Swapping side chains on a nanobody against an OB-fold protein

Our target is a nucleic acid binding OB-fold protein, tRNA/helicase-type, from Pseudomonadota.

Target sequence: MKKMLLGVALAGLLGLSGCDYLPFGFTPVKEIMTSPAQFEGKEVRVKGKVKDIVKVPLVDLKLYVLDDGSGEVTVVAGESLPAVNETVTVKGVVESMAIMGGESIGLRIKEKKRF

Starting nanobody, numbered sequentially along the chain: QVQLQESGGGLVQAGGSLRLSCAASGSIIDLPITTWYRQAPGKQREWVATMTTEGTLLYASSVEGRFTLSRDNAKNTVYLQMNSLKPEDTAVYYCNLIQGNRFYWGQGTQVTVSS

A model of the two together, with the target as the first chain:
Amino acid sequence: MKKMLLGVALAGLLGLSGCDYLPFGFTPVKEIMTSPAQFEGKEVRVKGKVKDIVKVPLVDLKLYVLDDGSGEVTVVAGESLPAVNETVTVKGVVESMAIMGGESIGLRIKEKKRF
Amino acid sequence: QVQLQESGGGLVQAGGSLRLSCAASGSIIDLPITTWYRQAPGKQREWVATMTTEGTLLYASSVEGRFTLSRDNAKNTVYLQMNSLKPEDTAVYYCNLIQGNRFYWGQGTQVTVSS
Repeated sequence: MKKMLLGVALAGLLGLSGCDYLPFGFTPVKEIMTSPAQFEGKEVRVKGKVKDIVKVPLVDLKLYVLDDGSGEVTVVAGESLPAVNETVTVKGVVESMAIMGGESIGLRIKEKKRF
Repeated sequence: QVQLQESGGGLVQAGGSLRLSCAASGSIIDLPITTWYRQAPGKQREWVATMTTEGTLLYASSVEGRFTLSRDNAKNTVYLQMNSLKPEDTAVYYCNLIQGNRFYWGQGTQVTVSS
């Protein structure tokens, strides 16, 4: 009755456009990265795995890459960096470093809180 | 879109010198931040030195006075001159480039300092 299709039937559940229906209202990274103008200045919640980190001491620059399975986005960390391979939920504001020729450059999430 | 190639590593006796190169190619847009990290076997990656967008040079205390950053803008290349090398400097040295809130890694170059 439903083998791979049990996966399909559950994909009906799991493959909902369900980002809008997640209990905590998580925004897929792909939506942010493909519609930057719509998200500029907006607070979002993203859940994903930390893929890489960079810290530049003395300049107070802390960045990490968050991968939620739909895409990757750079997050500007607040006071601390997460560990690589840690799964985190981030509440933060989407912003561009610059707008050039109508294009958003350096799209990032400025972290406000991490769970 | 950006690729980094480190070179200049090798085997050197304590007290010797090496110059590492980090050549960047691809879509280099603005004054990127260029940072050297190093990682010895079984240890965490350690920050070594950073050249900021303004050209400020920052060094880890363990290398200050011995290591010097410089840049050749025509070649998109940052150099790390390493003098008075110690066995403790033995590591794979990685170049990291930050532009537009994305960061890129080179493949690393081995530096081995024999006593």

Every structure and binding effect here is a computed prediction; nothing has been measured.

We begin with D30I and T52W. The nanobody's Asp30, in CDR1, has no lasting contact, and its Thr52, in CDR2, grazes target Val59. The candidate ranks level with the parent sequence, which we keep. Ile30 stays free, while Trp52 and binder Leu58 now lie against target Val59, with Trp52 also reaching Leu61. Extra contact here brings no evident reward.

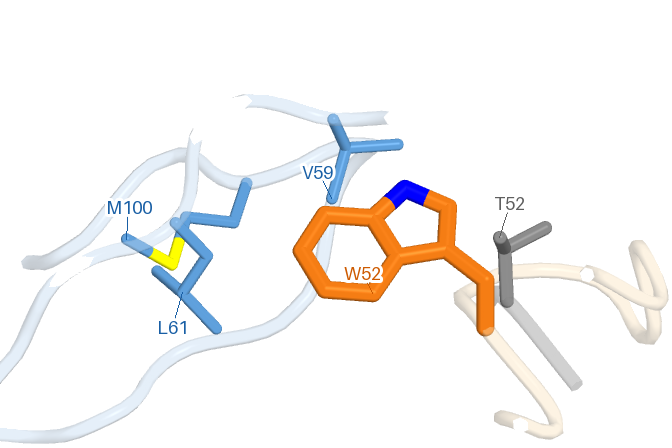
T52W beside target Val59, Leu61 and Met100, with the old side chain gray, the new one orange and target residues blue. Throughout, dashed lines are the polar contacts of just the one model drawn; the text follows the consensus of the predictions, so the two can differ.

Next come N101Y and F103S, both in CDR3. Asn101 hydrogen-bonds through its backbone to target Thr74 and leans on Arg108. Phe103 nestles among target Asp52, Ile53, Val54, Leu63 and Val65. The result is a large predicted loss, with no reliable placement of the nanobody. Serine probably leaves that mostly hydrophobic patch uncovered, though the bulky tyrosine may contribute.

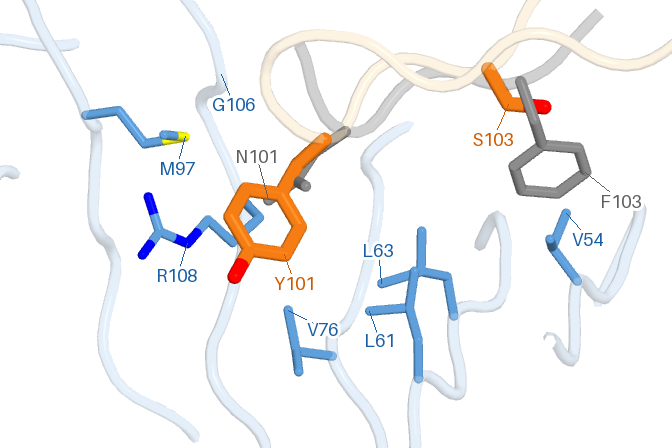
N101Y and F103S with target Val54, Leu63, Gly106 and Arg108.

Now take G100E with F103H. Gly100, in CDR3, brushes target Met97 and Gly106, and Phe103 covers its patch. The calculation strongly disfavors the pair and finds no convincing pose. Histidine keeps a ring, but a smaller, more polar one, and glutamate may crowd the space beside it.

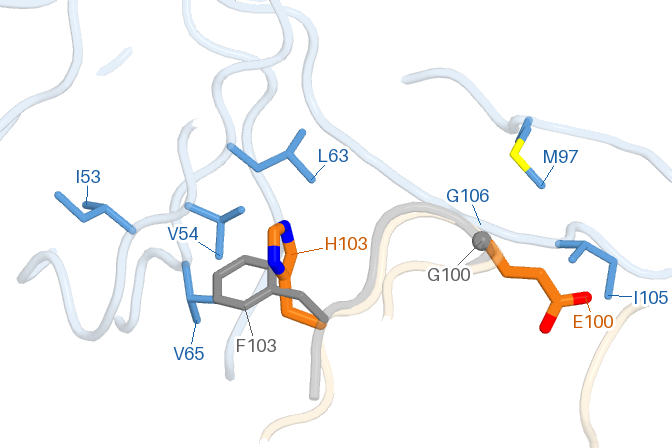
G100E and F103H, overlaid on the parent pose, with target Val54, Leu63, Met97 and Gly106.

T35I and L58I involve CDR1's Thr35, which skims target Val56, and CDR2's Leu58, which rests on the target's own Leu58. This candidate ranks lower, and the pose shifts. Ile35 lightly touches target Val54 and Val56, and Ile58 keeps its partner. Binder Trp47, Phe103 and Trp105 add packing, while Asn101 leaves target Arg108. The contacts offer no clear explanation for the drop.

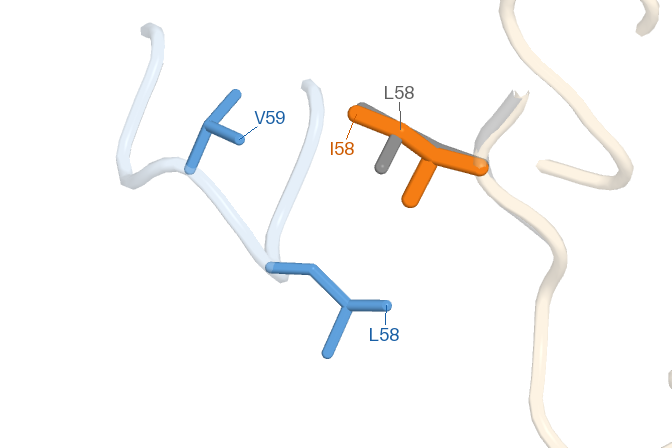
L58I with target Leu58 and Val59, the old binder overlaid on the new pose.

Consider T52L and F103N, replacing the threonine at the edge of target Val59 and the ring against Val54 and Leu63. The candidate scores far below the parent sequence, and its placement is uncertain. Since position 52 accepted tryptophan, suspicion falls on asparagine, a polar amide facing greasy side chains.

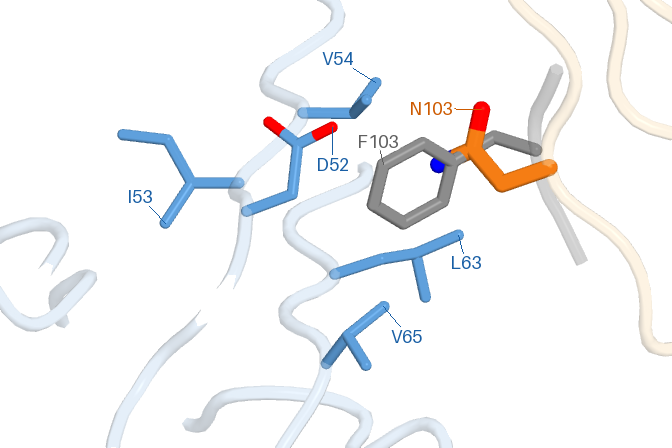
F103N, overlaid on the parent pose, with target Asp52, Ile53, Val54, Leu63 and Val65.

G100D and F103E again alter the glycine near target Met97 and the phenylalanine on the hydrophobic patch. The predicted loss is large, with no trustworthy pose. Burying a carboxylate is costly, and Glu103 would also sit near the like charge of target Asp52. Either acid could be responsible.

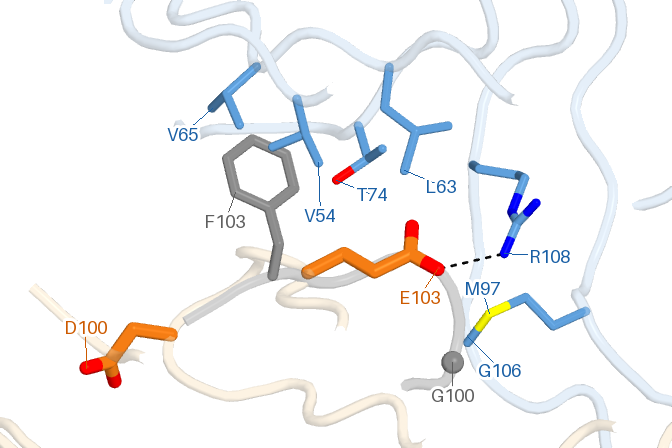
G100D and F103E with target Val54, Leu63, Val65, Met97 and Gly106.

Then we have I98D and F103W. Ile98, in CDR3, lightly touches target Val54, Val56, Leu61 and Leu63, bordering the surface under Phe103. This pair ranks far lower and yields no dependable complex. Aspartate brings charge into nonpolar surroundings, and tryptophan may be too big, but we cannot separate the two.

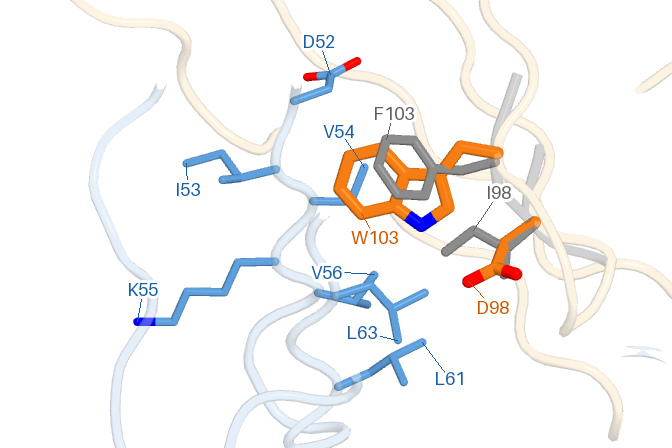
I98D and F103W, overlaid on the parent pose, with target Val54, Val56, Leu61 and Leu63.

I33E and R102K change two glancing contacts: CDR1's Ile33 with target Leu61, and CDR3's Arg102 with target Thr74. The calculation heavily disfavors them and cannot settle on a pose. Lysine preserves the positive charge, so the likelier cause is glutamate next to a leucine.

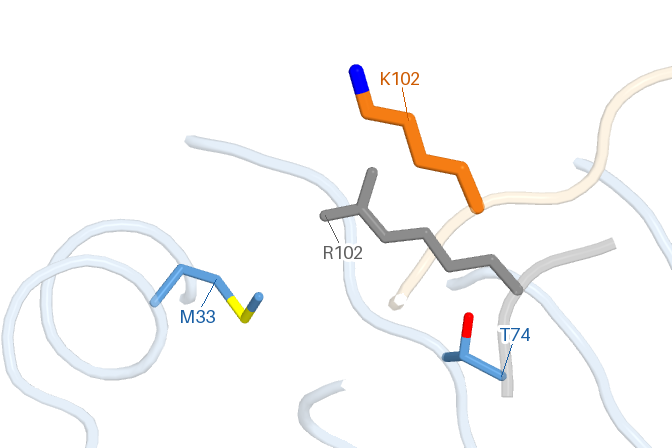
R102K with target Met33 and Thr74.

In CDR2, T50V and L58V replace the threonine lying on target Val56 and the leucine lying on target Leu58. The candidate scores below the parent sequence, without a reliable pose. Valine, like isoleucine, branches close to the backbone, which may suit binder position 58 poorly, though each came with another swap.

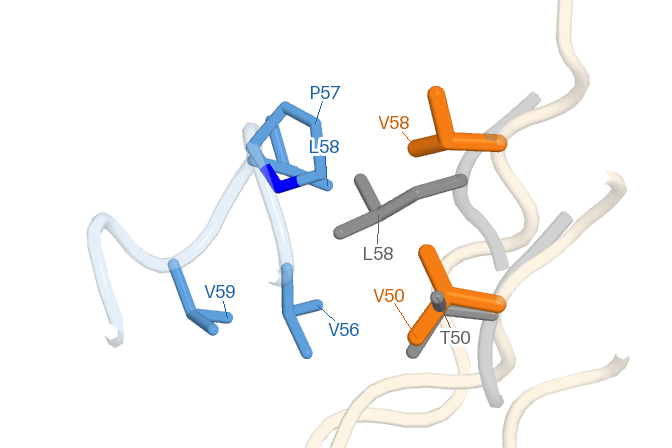
T50V and L58V with target Val56, Pro57, Leu58 and Val59.

What about I33V with F103Y? Ile33 just reaches target Leu61, and Phe103 sits against Val54, Leu63 and their neighbors. We get a large predicted loss and no secure placement. Tyrosine adds only a hydroxyl, so the patch may have little room for polar atoms, although the shorter Val33 could share the blame.

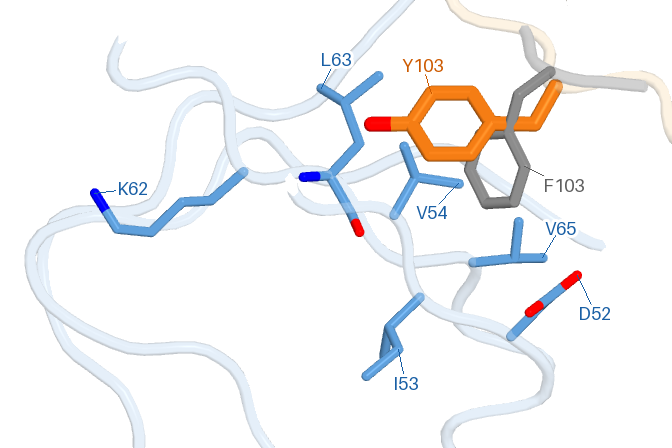
F103Y, overlaid on the parent pose, with target Asp52, Ile53, Val54, Leu63 and Val65.

I33L and T56D pair that same light contact on target Leu61 with a CDR2 threonine that has no regular partner. The ranking is essentially unchanged, so the parent sequence stays. Leu33 brushes target Val56 and Leu61, Asp56 remains clear, and binder Asn101 trades target Arg108 for Met33. Charge seems acceptable away from the interface.

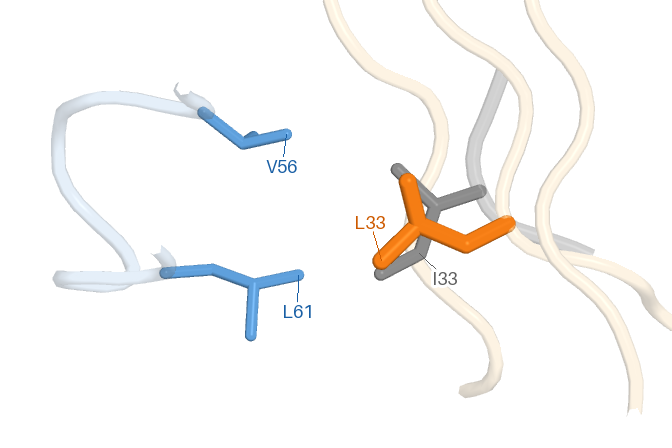
I33L with target Val56 and Leu61.

With I33D and N96D, we change the isoleucine near target Leu61 and a CDR3 asparagine that grazes target Val54. The candidate ranks far lower, and no credible pose emerges. Both swaps put acids beside hydrophobic side chains, where shedding water would probably go unrepaid.

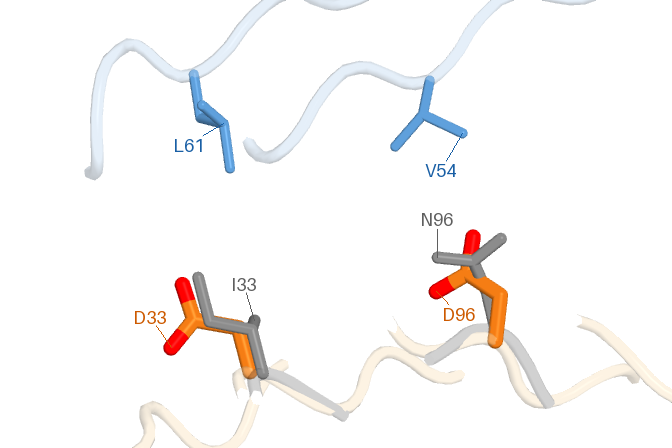
I33D and N96D, overlaid on the parent pose, with target Val54 and Leu61.

P32Y in CDR1 and L57P in CDR2 replace residues with no persistent hold on the target. The calculation has no real preference, and we keep the parent sequence. Neither new residue makes steady contact, which probably explains the tie. Binder Asn101 loses its packing on target Arg108 at no apparent cost.

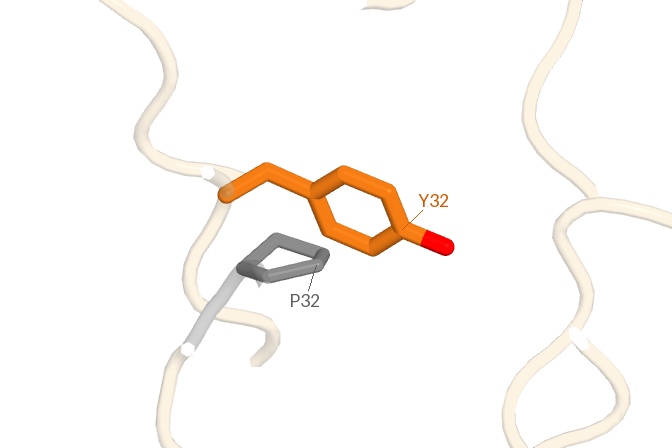
P32Y, with no target residue near enough to draw.

I28T and I33L both lie in CDR1, where Ile28 is free of the target and Ile33 skims Leu61. This candidate scores about even and is not carried forward. Thr28 stays free, and Leu33 now rests on target Met100. Leucine appears to be an adequate substitute here, with no advantage.

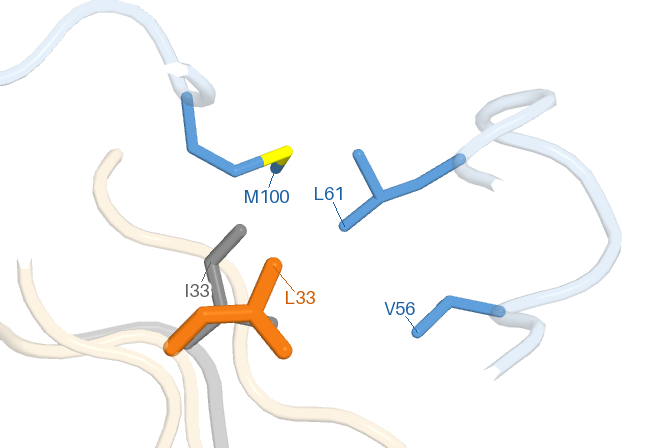
I33L with target Val56, Leu61 and Met100.

Now we combine T50V and N101A. Thr50 lies on target Val56, while Asn101 has its backbone bond to target Thr74 and its contact with Arg108. This is a large predicted gain, and the candidate becomes the parent sequence. Val50 stays on Val56. Ala101 keeps the backbone bond and settles against target Gly106 and Leu107. In the binder's framework, Tyr37 gains packing on target Val54, and Arg45 loses its hydrogen bond to the Ile53 backbone. A small methyl group plausibly lets CDR3 fit more snugly. Val50 also appeared in a disfavored pair, which points toward alanine without proving it.

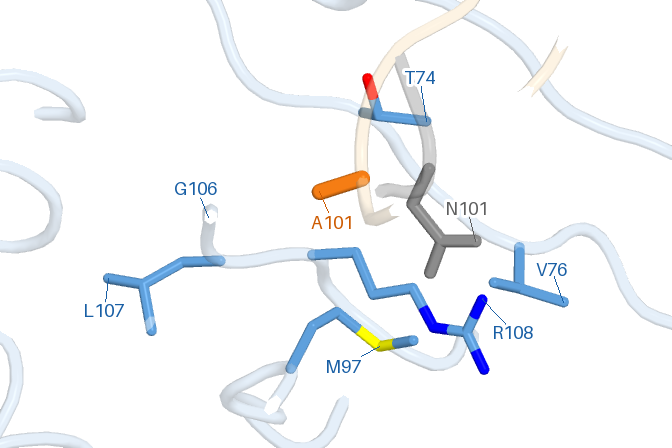
N101A with target Thr74, Gly106, Leu107 and Arg108.

On this new parent sequence we make V50T and L58G. Val50 touches target Val56, and binder Leu58 touches target Leu58. The candidate is favored by the calculation, and we keep both swaps. The restored Thr50 contacts target Val56 and Leu58, the latter of which Gly58 only grazes. Binder Ile29 reaches target Met100, and Ala101 gives up Leu107 for packing on Thr74 and Arg108. Removing the side chain may let the target's loop approach more closely, something isoleucine and valine would not allow, though the swaps are not tested separately.

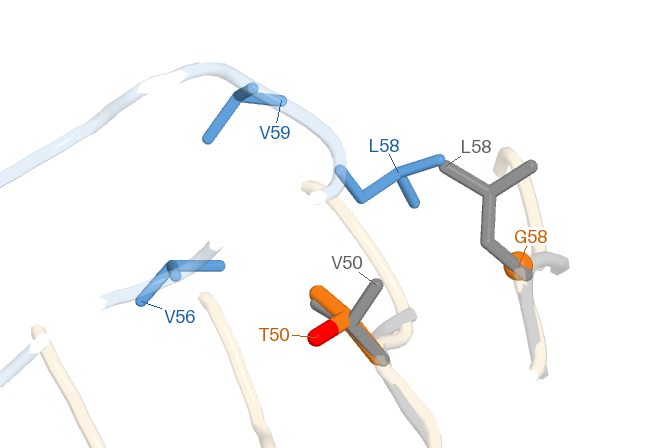
V50T and L58G with target Val56, Leu58 and Val59.

That candidate is the best overall. It ranks far above the start, has a confidently modelled interface, and differs only by L58G and N101A.

Final sequence: QVQLQESGGGLVQAGGSLRLSCAASGSIIDLPITTWYRQAPGKQREWVATMTTEGTLGYASSVEGRFTLSRDNAKNTVYLQMNSLKPEDTAVYYCNLIQGARFYWGQGTQVTVSS

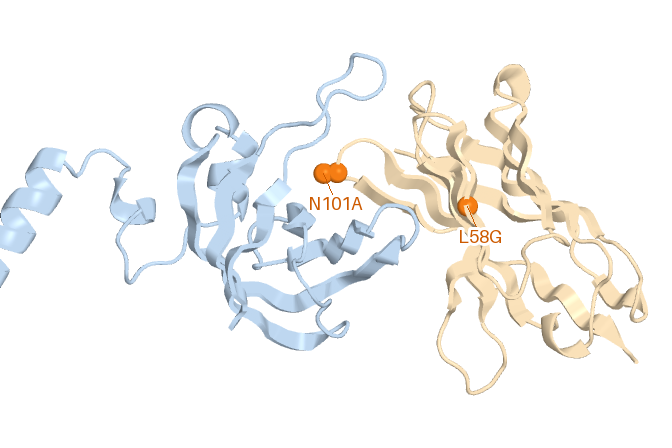
The final complex, with the target pale blue, the nanobody pale orange and side chains that differ from the start as orange spheres.

So what do the predictions favor? At the center, they favor phenylalanine at binder position 103, covering target Ile53, Val54, Leu63 and Val65 beside Asp52. Every candidate replacing it ranks far lower, though each carries a second swap. Around it, the framework's Tyr37 and Trp105 pack on target Val54 and hydrogen-bond to the Lys55 backbone and Asp52, respectively, while Trp47 covers target Pro57. These aromatics were never varied.

On the flanks, the predictions favor small residues: alanine at binder position 101, with its backbone bonded to target Thr74, and glycine at 58 together with threonine at 50, facing target Val56 and Leu58. Binder Ile29 and Ile98 supply nonpolar contact with target Met100 and Leu63, and Thr52 adds packing on target Leu58.

The calculations argue against acids at binder positions 33, 96, 98, 100 and 103, and more tentatively against valine or isoleucine at 58. Swaps at residues that stay clear of the target offer no predicted gain.